# Side-chain replacements in a nanobody against a Saliceae helical-domain protein

A phenylalanine projects from a helix at this binding site, offering an aromatic ring among prolines, polar residues and aspartates. It belongs to the target, a bifunctional inhibitor/plant lipid transfer protein/seed storage helical domain-containing protein from Saliceae. The binder was a 125-residue nanobody (VHH).

Target sequence: MARIVGFLILAISAQAMAKFDVDPHQCQVIFDNFPYCMDFLIGSNDWPSSQCCQRVYDFNALAEHGMGPRAICECIEIIIRTIPMKLRADRISDLPVRCNTHLSFPISEYMDCSSIN

Starting nanobody: QVQLVESGGGSVQAGGSLRLSCVASGDTSSIYLMGWFRQAPGKEREGVAALLPKNGKTYYADSVKGRFTVSLDNAKNTVYLQMNSLKPEDTALYYCAAVVINLDASPEDFAREYWGQGTQVTVSA

Backbone model:
């Protein structure tokens, strides 16, 4: 039973990854750094750490001057699908406020990057 | 590829403790995340705890924070879930999962999930 369920989950994950246009090498910086914000975004901590806020600043710069908001969106969608806890919509809204900044890249509870330029 | 084998499940009374183990074997060098999921009868599978081997960062569901601890022994390729102060609602089939990310693979092979067979945890009142 568990082995059959594991097989189906693997197939779904492979199919989801095939829809992305981003060069996986561009995602390395996102994969290494987005998780600093996960404690706050999933509700485990009440405040974003200074490391999390610094990564928000860095991701804003990447969206504005580097890889662009769609590529960042696709990298974040990949990570969200791999991490077992769900992001909270209220925490997503609070993140820029608590880091005293803005978001130049998309984050949502259920990522859909196909609508982004 | 990666194989995952869980152990350490069993029956315990409320307030008790159990320690689950998950041994990873095969091509383990590219594991990005290891984690624990659980599924109770009639419920959807939910994430419990996860760990990123590269930097040691850990994540916990709200329902287990402060009671469960995930840890990794790199030398043994083994992830542990220490479960303290167990409650009847923790009763479930617990699965170990690993995510491998290979940046040199094609988009359809870029990330892969591997799952163990599960180990049962039963907490009686």

All structures and binding outcomes here were computed predictions, and none was measured in an assay. Numbering runs sequentially along each chain and follows no antibody scheme.

That phenylalanine, target F31, initially lay against the binder's Y32 in CDR1 and I101, L103 and F110 in CDR3, while CDR2 covered the stretch around target P35. Each round altered the best design so far, called the baseline.

## Round 1: R112F

The predicted effect of R112F on binding was positive. The CDR3 arginine had made no lasting contact, whereas phenylalanine rested against target A2, Q15 and A16. A neutral ring may have suited these uncharged residues, though simply removing the arginine could also have helped. R112F entered the baseline.

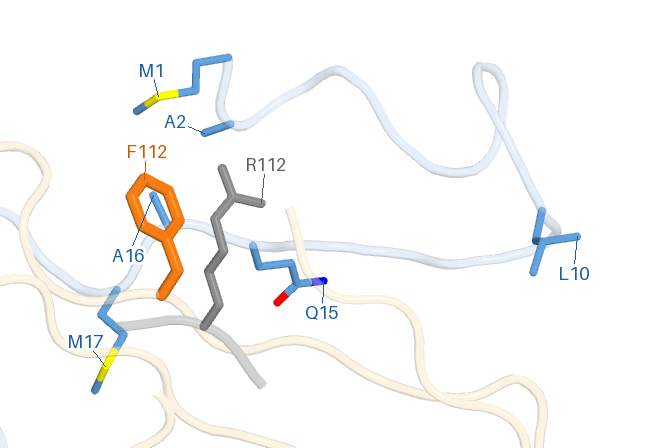
R112F beside target A2, Q15 and A16, with the old side chain gray, the new one orange and target residues blue. Here and below, any dashes link polar atoms that lie close in one sampled model; only those that persist from model to model count as bonds in the text.

## Round 2: Y32K and F112Y

After Y32K and F112Y, the binder showed a large loss in predicted affinity. In CDR1, Y32 had hydrogen-bonded to the backbone of target F31 and leaned on F31 and I79, while binder F112 had met target A2, Q15 and A16. The variant could not be placed reliably on the target. Putting a charge beside hydrophobic residues was a plausible cause, but neither replacement was tested alone. The baseline stood.

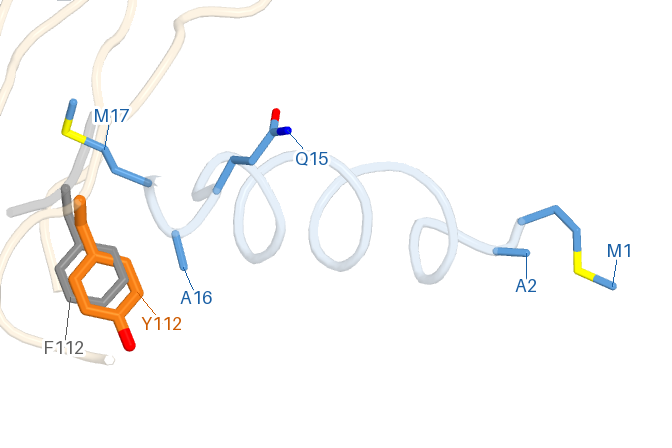
F112Y with target A2, Q15 and A16.

## Round 3: L103P

Where L103P was made, modelled affinity slipped. This CDR3 leucine had covered target P24, Q28 and F31. Proline touched target P24 and H25 and kept the backbone hydrogen bond to H25, but no longer reached Q28 or F31. Binder E113 also left target M17. Proline's compact ring was probably too short for this surface, and leucine stayed.

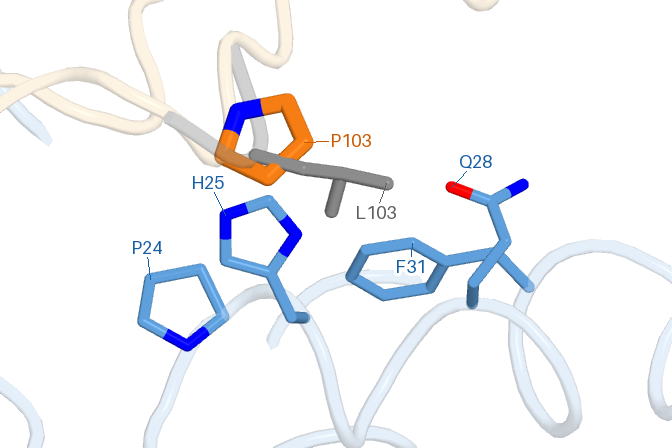
L103P with target P24, H25, Q28 and F31.

## Round 4: K57M and L103F

K57M with L103F was computed to be favorable for binding. In CDR2, K57 gave up a salt bridge with target D39, and the methionine settled against target P35 and Y36. In CDR3, F103 kept leucine's contacts with target Q28 and F31 and added C27, without the P24 contact or H25 hydrogen bond in this model. Better nonpolar packing may have outweighed the lost polar interactions, although the credit could not be divided. Both replacements were carried forward.

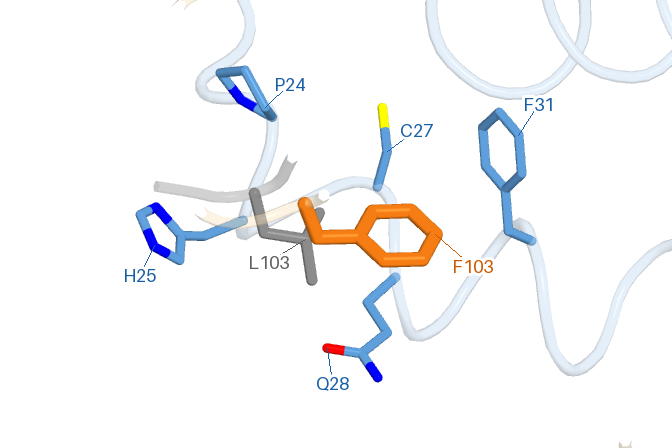
L103F among target P24, H25, C27, Q28 and F31.

## Round 5: F103W, A111G and F112L

The modelled effect of F103W, A111G and F112L on binding was negative. Tryptophan retained target C27, Q28 and F31 and added P24 and H25 as the binder changed position. Binder residues 111 and 112 had no persistent contact before or after, so the earlier packing of F112 had already faded. The contacts did not explain the loss, and the baseline was kept.

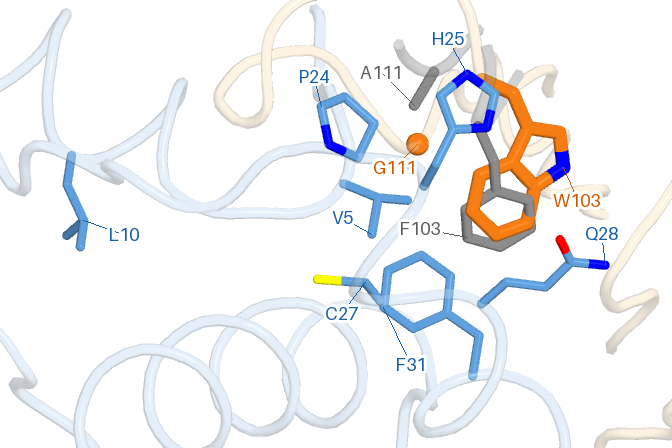
F103W and A111G, shown with target P24, H25, C27, Q28 and F31.

## Round 6: F103L, D104G and F110Y

After F103L, D104G and F110Y, expected affinity fell below the baseline's. Within CDR3, L103 exchanged target C27 for P24, and G104 lost the aspartate's hydrogen bond to target H25. Binder Y110 gained a hydrogen bond to the backbone of target V22 and kept P24 and I78, but let go of F31. Thinner coverage of that ring or a more flexible loop could have been responsible. None was retained.

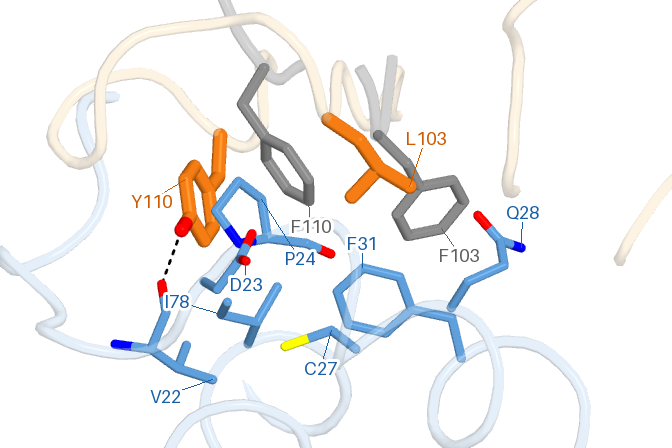
F110Y and F103L with target V22, P24, C27, F31 and I78.

## Round 7: Y32G, E108L and F112Q

With Y32G, E108L and F112Q in place, predicted affinity dropped steeply. No dependable binding arrangement emerged. Of the replaced binder residues, only Y32 had consistently engaged the target, through packing and a hydrogen bond at F31. That made removal of its ring the likeliest cause, though an unproven one. The baseline did not change.

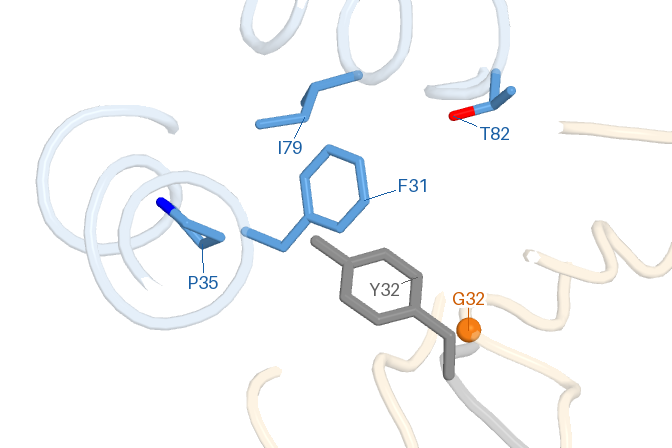
Y32G with target F31, P35, I79 and T82.

## Round 8: S30N, F103P and F112Q

S30N, F103P and F112Q together were predicted to be unfavorable. Binder position 30, in CDR1, had no regular partner either way, and Q112 only grazed target M17. The binder moved, with P103 meeting target P24 and H25 where phenylalanine had covered C27, Q28 and F31. The resemblance to round 3 suggested that proline contributed to the loss. All three were discarded.

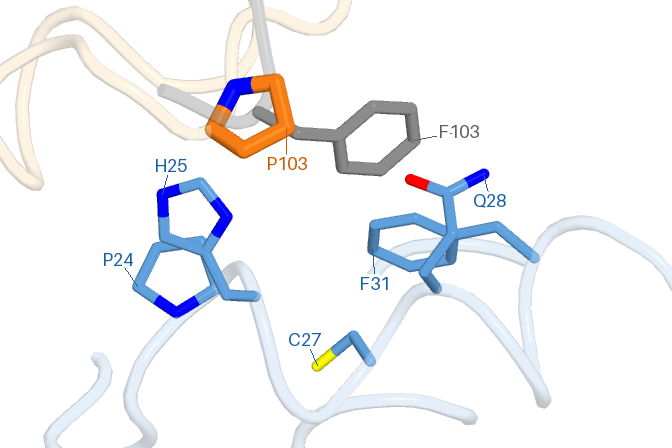
F103P with target P24, H25, C27, Q28 and F31.

## Round 9: N55L

The computed effect of N55L on binding was positive. The CDR2 asparagine had merely brushed target D32 and Y36. Leucine lay against target D32 and P35, and the binder adjusted its seating. Proline's ring is a nonpolar surface, and leucine probably covered it better than a small polar amide could. N55L joined the baseline.

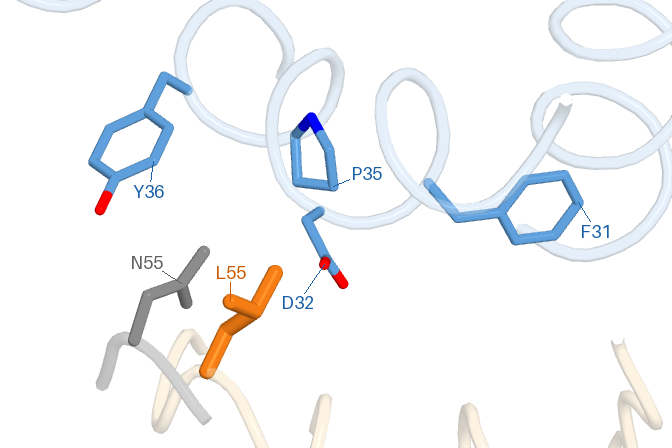
N55L near target F31, D32, P35 and Y36.

## Round 10: L52I

After L52I, predicted affinity was roughly level with the baseline's. Both isomers at this CDR2 position contacted target P35, which apparently tolerated either branching pattern. Binder Y32 picked up target I79 without evident benefit. Leucine was kept.

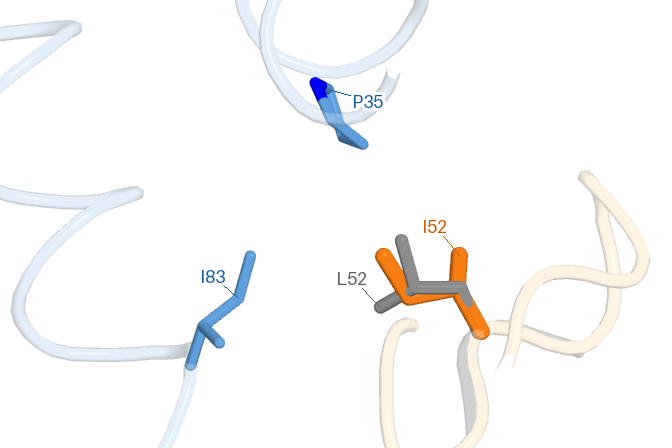
L52I with target P35 and I83.

## Round 11: Y32F and Y59R

Where Y32F and Y59R were made, modelled affinity plunged. Binder Y59, in CDR2, had hydrogen-bonded to the backbone of target P35 and lain across M38, D39, I42 and M85. Binder Y32 had bonded to the backbone of target F31. The variant yielded no trustworthy complex, so its contacts were unknown. Both hydroxyls were gone, and arginine's charge may have been poorly accommodated in a mostly hydrophobic patch. The baseline remained.

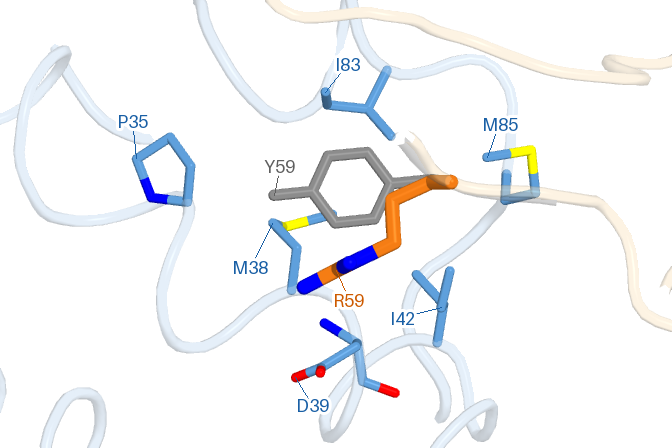
Y59R, laid onto the earlier design's pose, with target P35, M38, D39, I42 and M85.

## Round 12: S106Y, E113D and Y114K

S106Y, E113D and Y114K were computed to be strongly unfavorable as a set. The original CDR3 residues had only skimmed the target, S106 at P24 and the others around S13, and their replacements found no stable partners. As the binder shifted, its Y59 lost target D39, its F103 traded target C27 for H25, and its framework K65 rearranged a hydrogen bond with target S44. These modest changes hardly explained so large a loss, which may have reflected altered loop shape. The set was dropped.

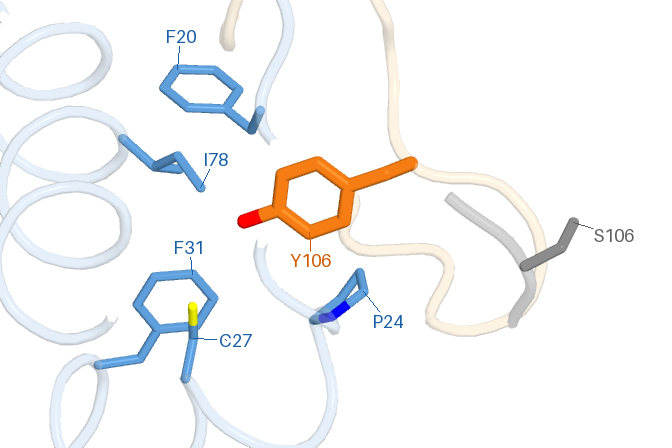
S106Y, with the old binder laid onto the new pose, near target F20, P24, C27, F31 and I78.

## Round 13: Y32F and F103P

The expected effect of Y32F and F103P on binding was negative. Binder F32 still touched target F31 but lacked the hydrogen bond. P103 again sat at target P24 and H25, abandoning C27, Q28 and F31, and binder P107 lost target P24. Neither replacement was kept. Since a complex was still predicted with Y32F, Y59R looked the more likely source of the severe loss in round 11.

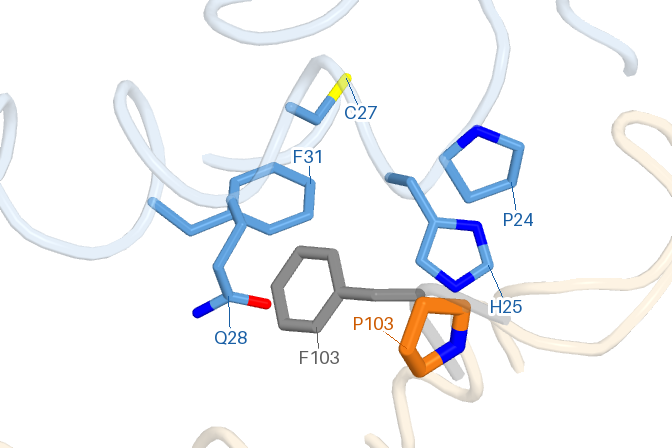
F103P beside target P24, H25, C27, Q28 and F31.

## Round 14: Y32W, A111L and F112N

After Y32W, A111L and F112N, the binder showed a gain in predicted affinity. W32 lacked tyrosine's hydrogen bond but stretched from target F31 to I79, T82 and I83. L111 met target I12 where alanine had met M17, and N112 gave up a faint contact with target Q15.

The binder also resettled. Its F110 gained target M17, its E113 gained target L8, its Y59 lost target D39, and its K65 changed how it bonded to target S44. The broad indole bridging neighboring parts of the target was an attractive explanation, but no variant isolated it. All three replacements entered the baseline.

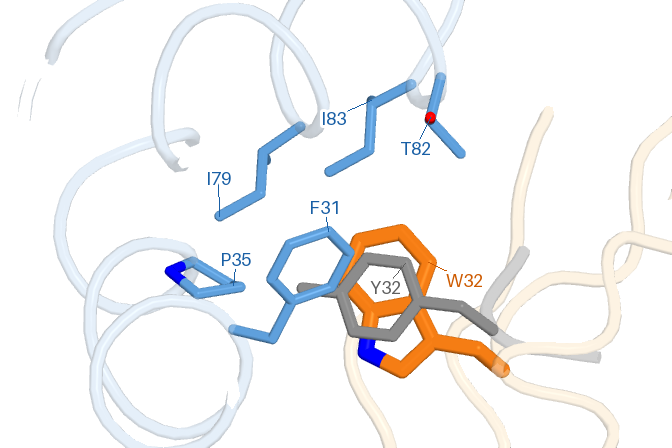
Y32W with target F31, I79, T82 and I83.

## Round 15: Y59N

With Y59N, computed affinity fell sharply. Asparagine retained target I42 and M85 but lost M38, I83 and the hydrogen bond to the P35 backbone. Farther away, binder L33, L111 and E113 parted from target T82, I12 and L8, respectively. This lone replacement gave the clearest evidence for Y59, whose ring probably filled the hydrophobic patch while holding its hydroxyl within reach of the backbone. Tyrosine stayed.

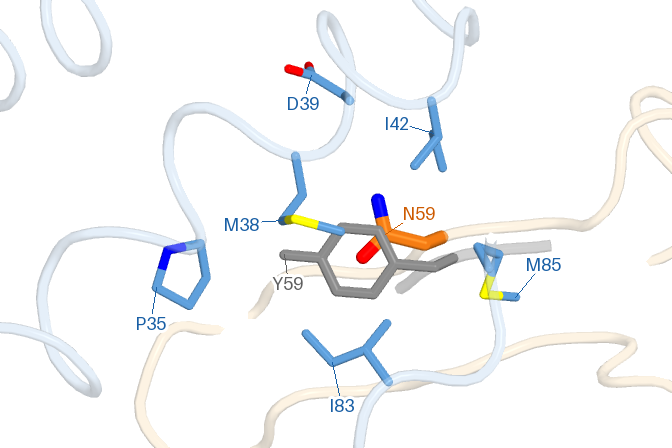
Y59N with target P35, M38, I42, I83 and M85.

## Round 16: E113D

E113D was predicted to make essentially no difference to binding. The CDR3 glutamate had rested on target L8, while the shorter aspartate only grazed target I9 and L10. That edge contact seemed dispensable, hinting that the loss in round 12 owed more to S106Y or Y114K, albeit on a different baseline. Glutamate was retained.

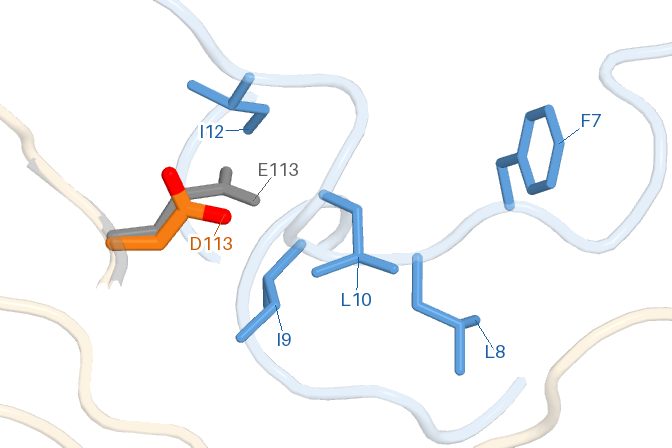
E113D near target L8, I9 and L10.

## Round 17: L111F

The modelled effect of L111F on binding was about neutral. In CDR3, leucine had contacted target I12, whereas phenylalanine reached target M17, I78 and T82. One largely hydrophobic contact apparently substituted for another, so reaching more residues brought no clear advantage. The baseline kept leucine.

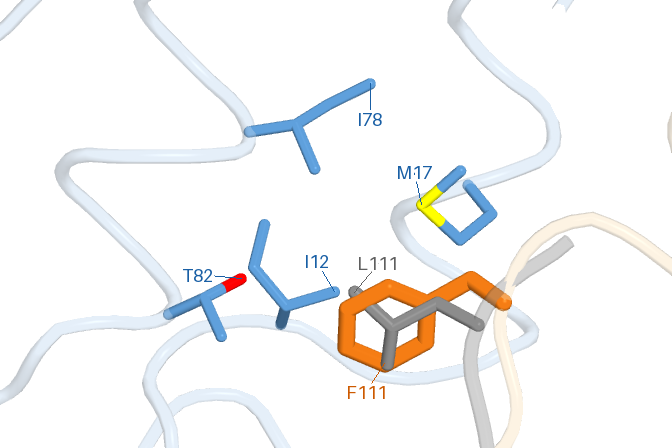
L111F with target I12, M17, I78 and T82.

## Round 18: W32Q and Y59I

After W32Q and Y59I, predicted affinity was far below the baseline's. Q32 kept just a glancing contact with target F31, losing I79, T82 and I83. Binder I59 still met target M38, I83 and M85, but lost I42 and the P35 hydrogen bond. The repositioned binder formed new hydrogen bonds to target S44 and N45, while its F103 lost a backbone bond with target H25. The new bonds evidently could not offset removing both aromatic side chains, and neither replacement was adopted.

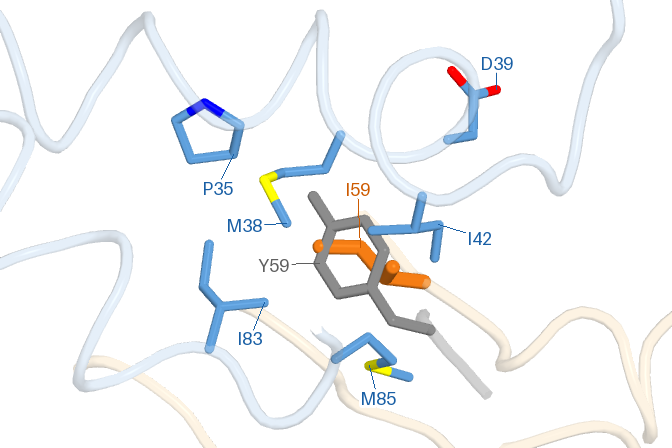
Y59I with target P35, M38, I42, I83 and M85.

## The resulting design

The best design was the baseline set in round 14, predicted to bind far better than the start. It carried Y32W, N55L, K57M, L103F, A111L and R112N, the last by way of phenylalanine.

Final nanobody: QVQLVESGGGSVQAGGSLRLSCVASGDTSSIWLMGWFRQAPGKEREGVAALLPKLGMTYYADSVKGRFTVSLDNAKNTVYLQMNSLKPEDTALYYCAAVVINFDASPEDFLNEYWGQGTQVTVSA

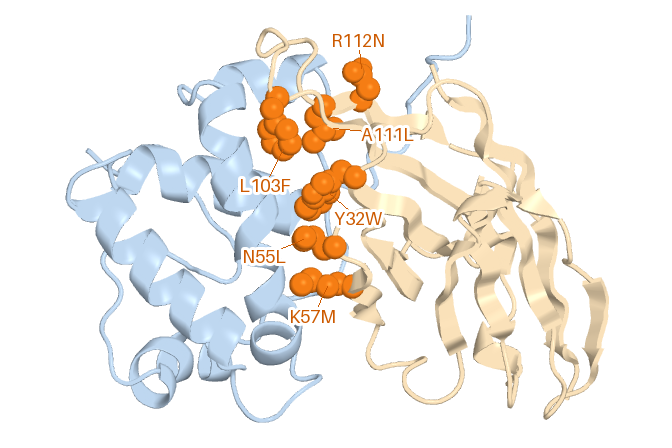
The whole final complex, with the target pale blue, the binder pale orange and side chains that differ from the start as orange spheres.

## What this target wants from a binder

The predictions favored surrounding target F31 with large hydrophobic side chains. In the best design, binder W32 bridged to target I79, T82 and I83, binder F103 extended to target C27 and Q28, and binder I101 and F110 completed the enclosure. W32 and F103 both arrived alongside other replacements, so their individual contributions remained inferred.

Around target P35, the predictions favored tyrosine at binder position 59, combining packing with a hydrogen bond to the backbone, and nonpolar CDR2 neighbors: leucine at 55, leucine or isoleucine at 52 and, less certainly, methionine at 57. The salt bridge from binder K54 to target D32 was present in the final design but never tested.

Binder position 111 accepted leucine or phenylalanine, 113 accepted either acid, and 112 needed no lasting contact. The predictions argued against proline at 103 and against replacing Y59. They also disfavored every combination with lysine, glycine or glutamine at 32, and warned against changing several CDR3 residues at once merely because they made little contact with the target.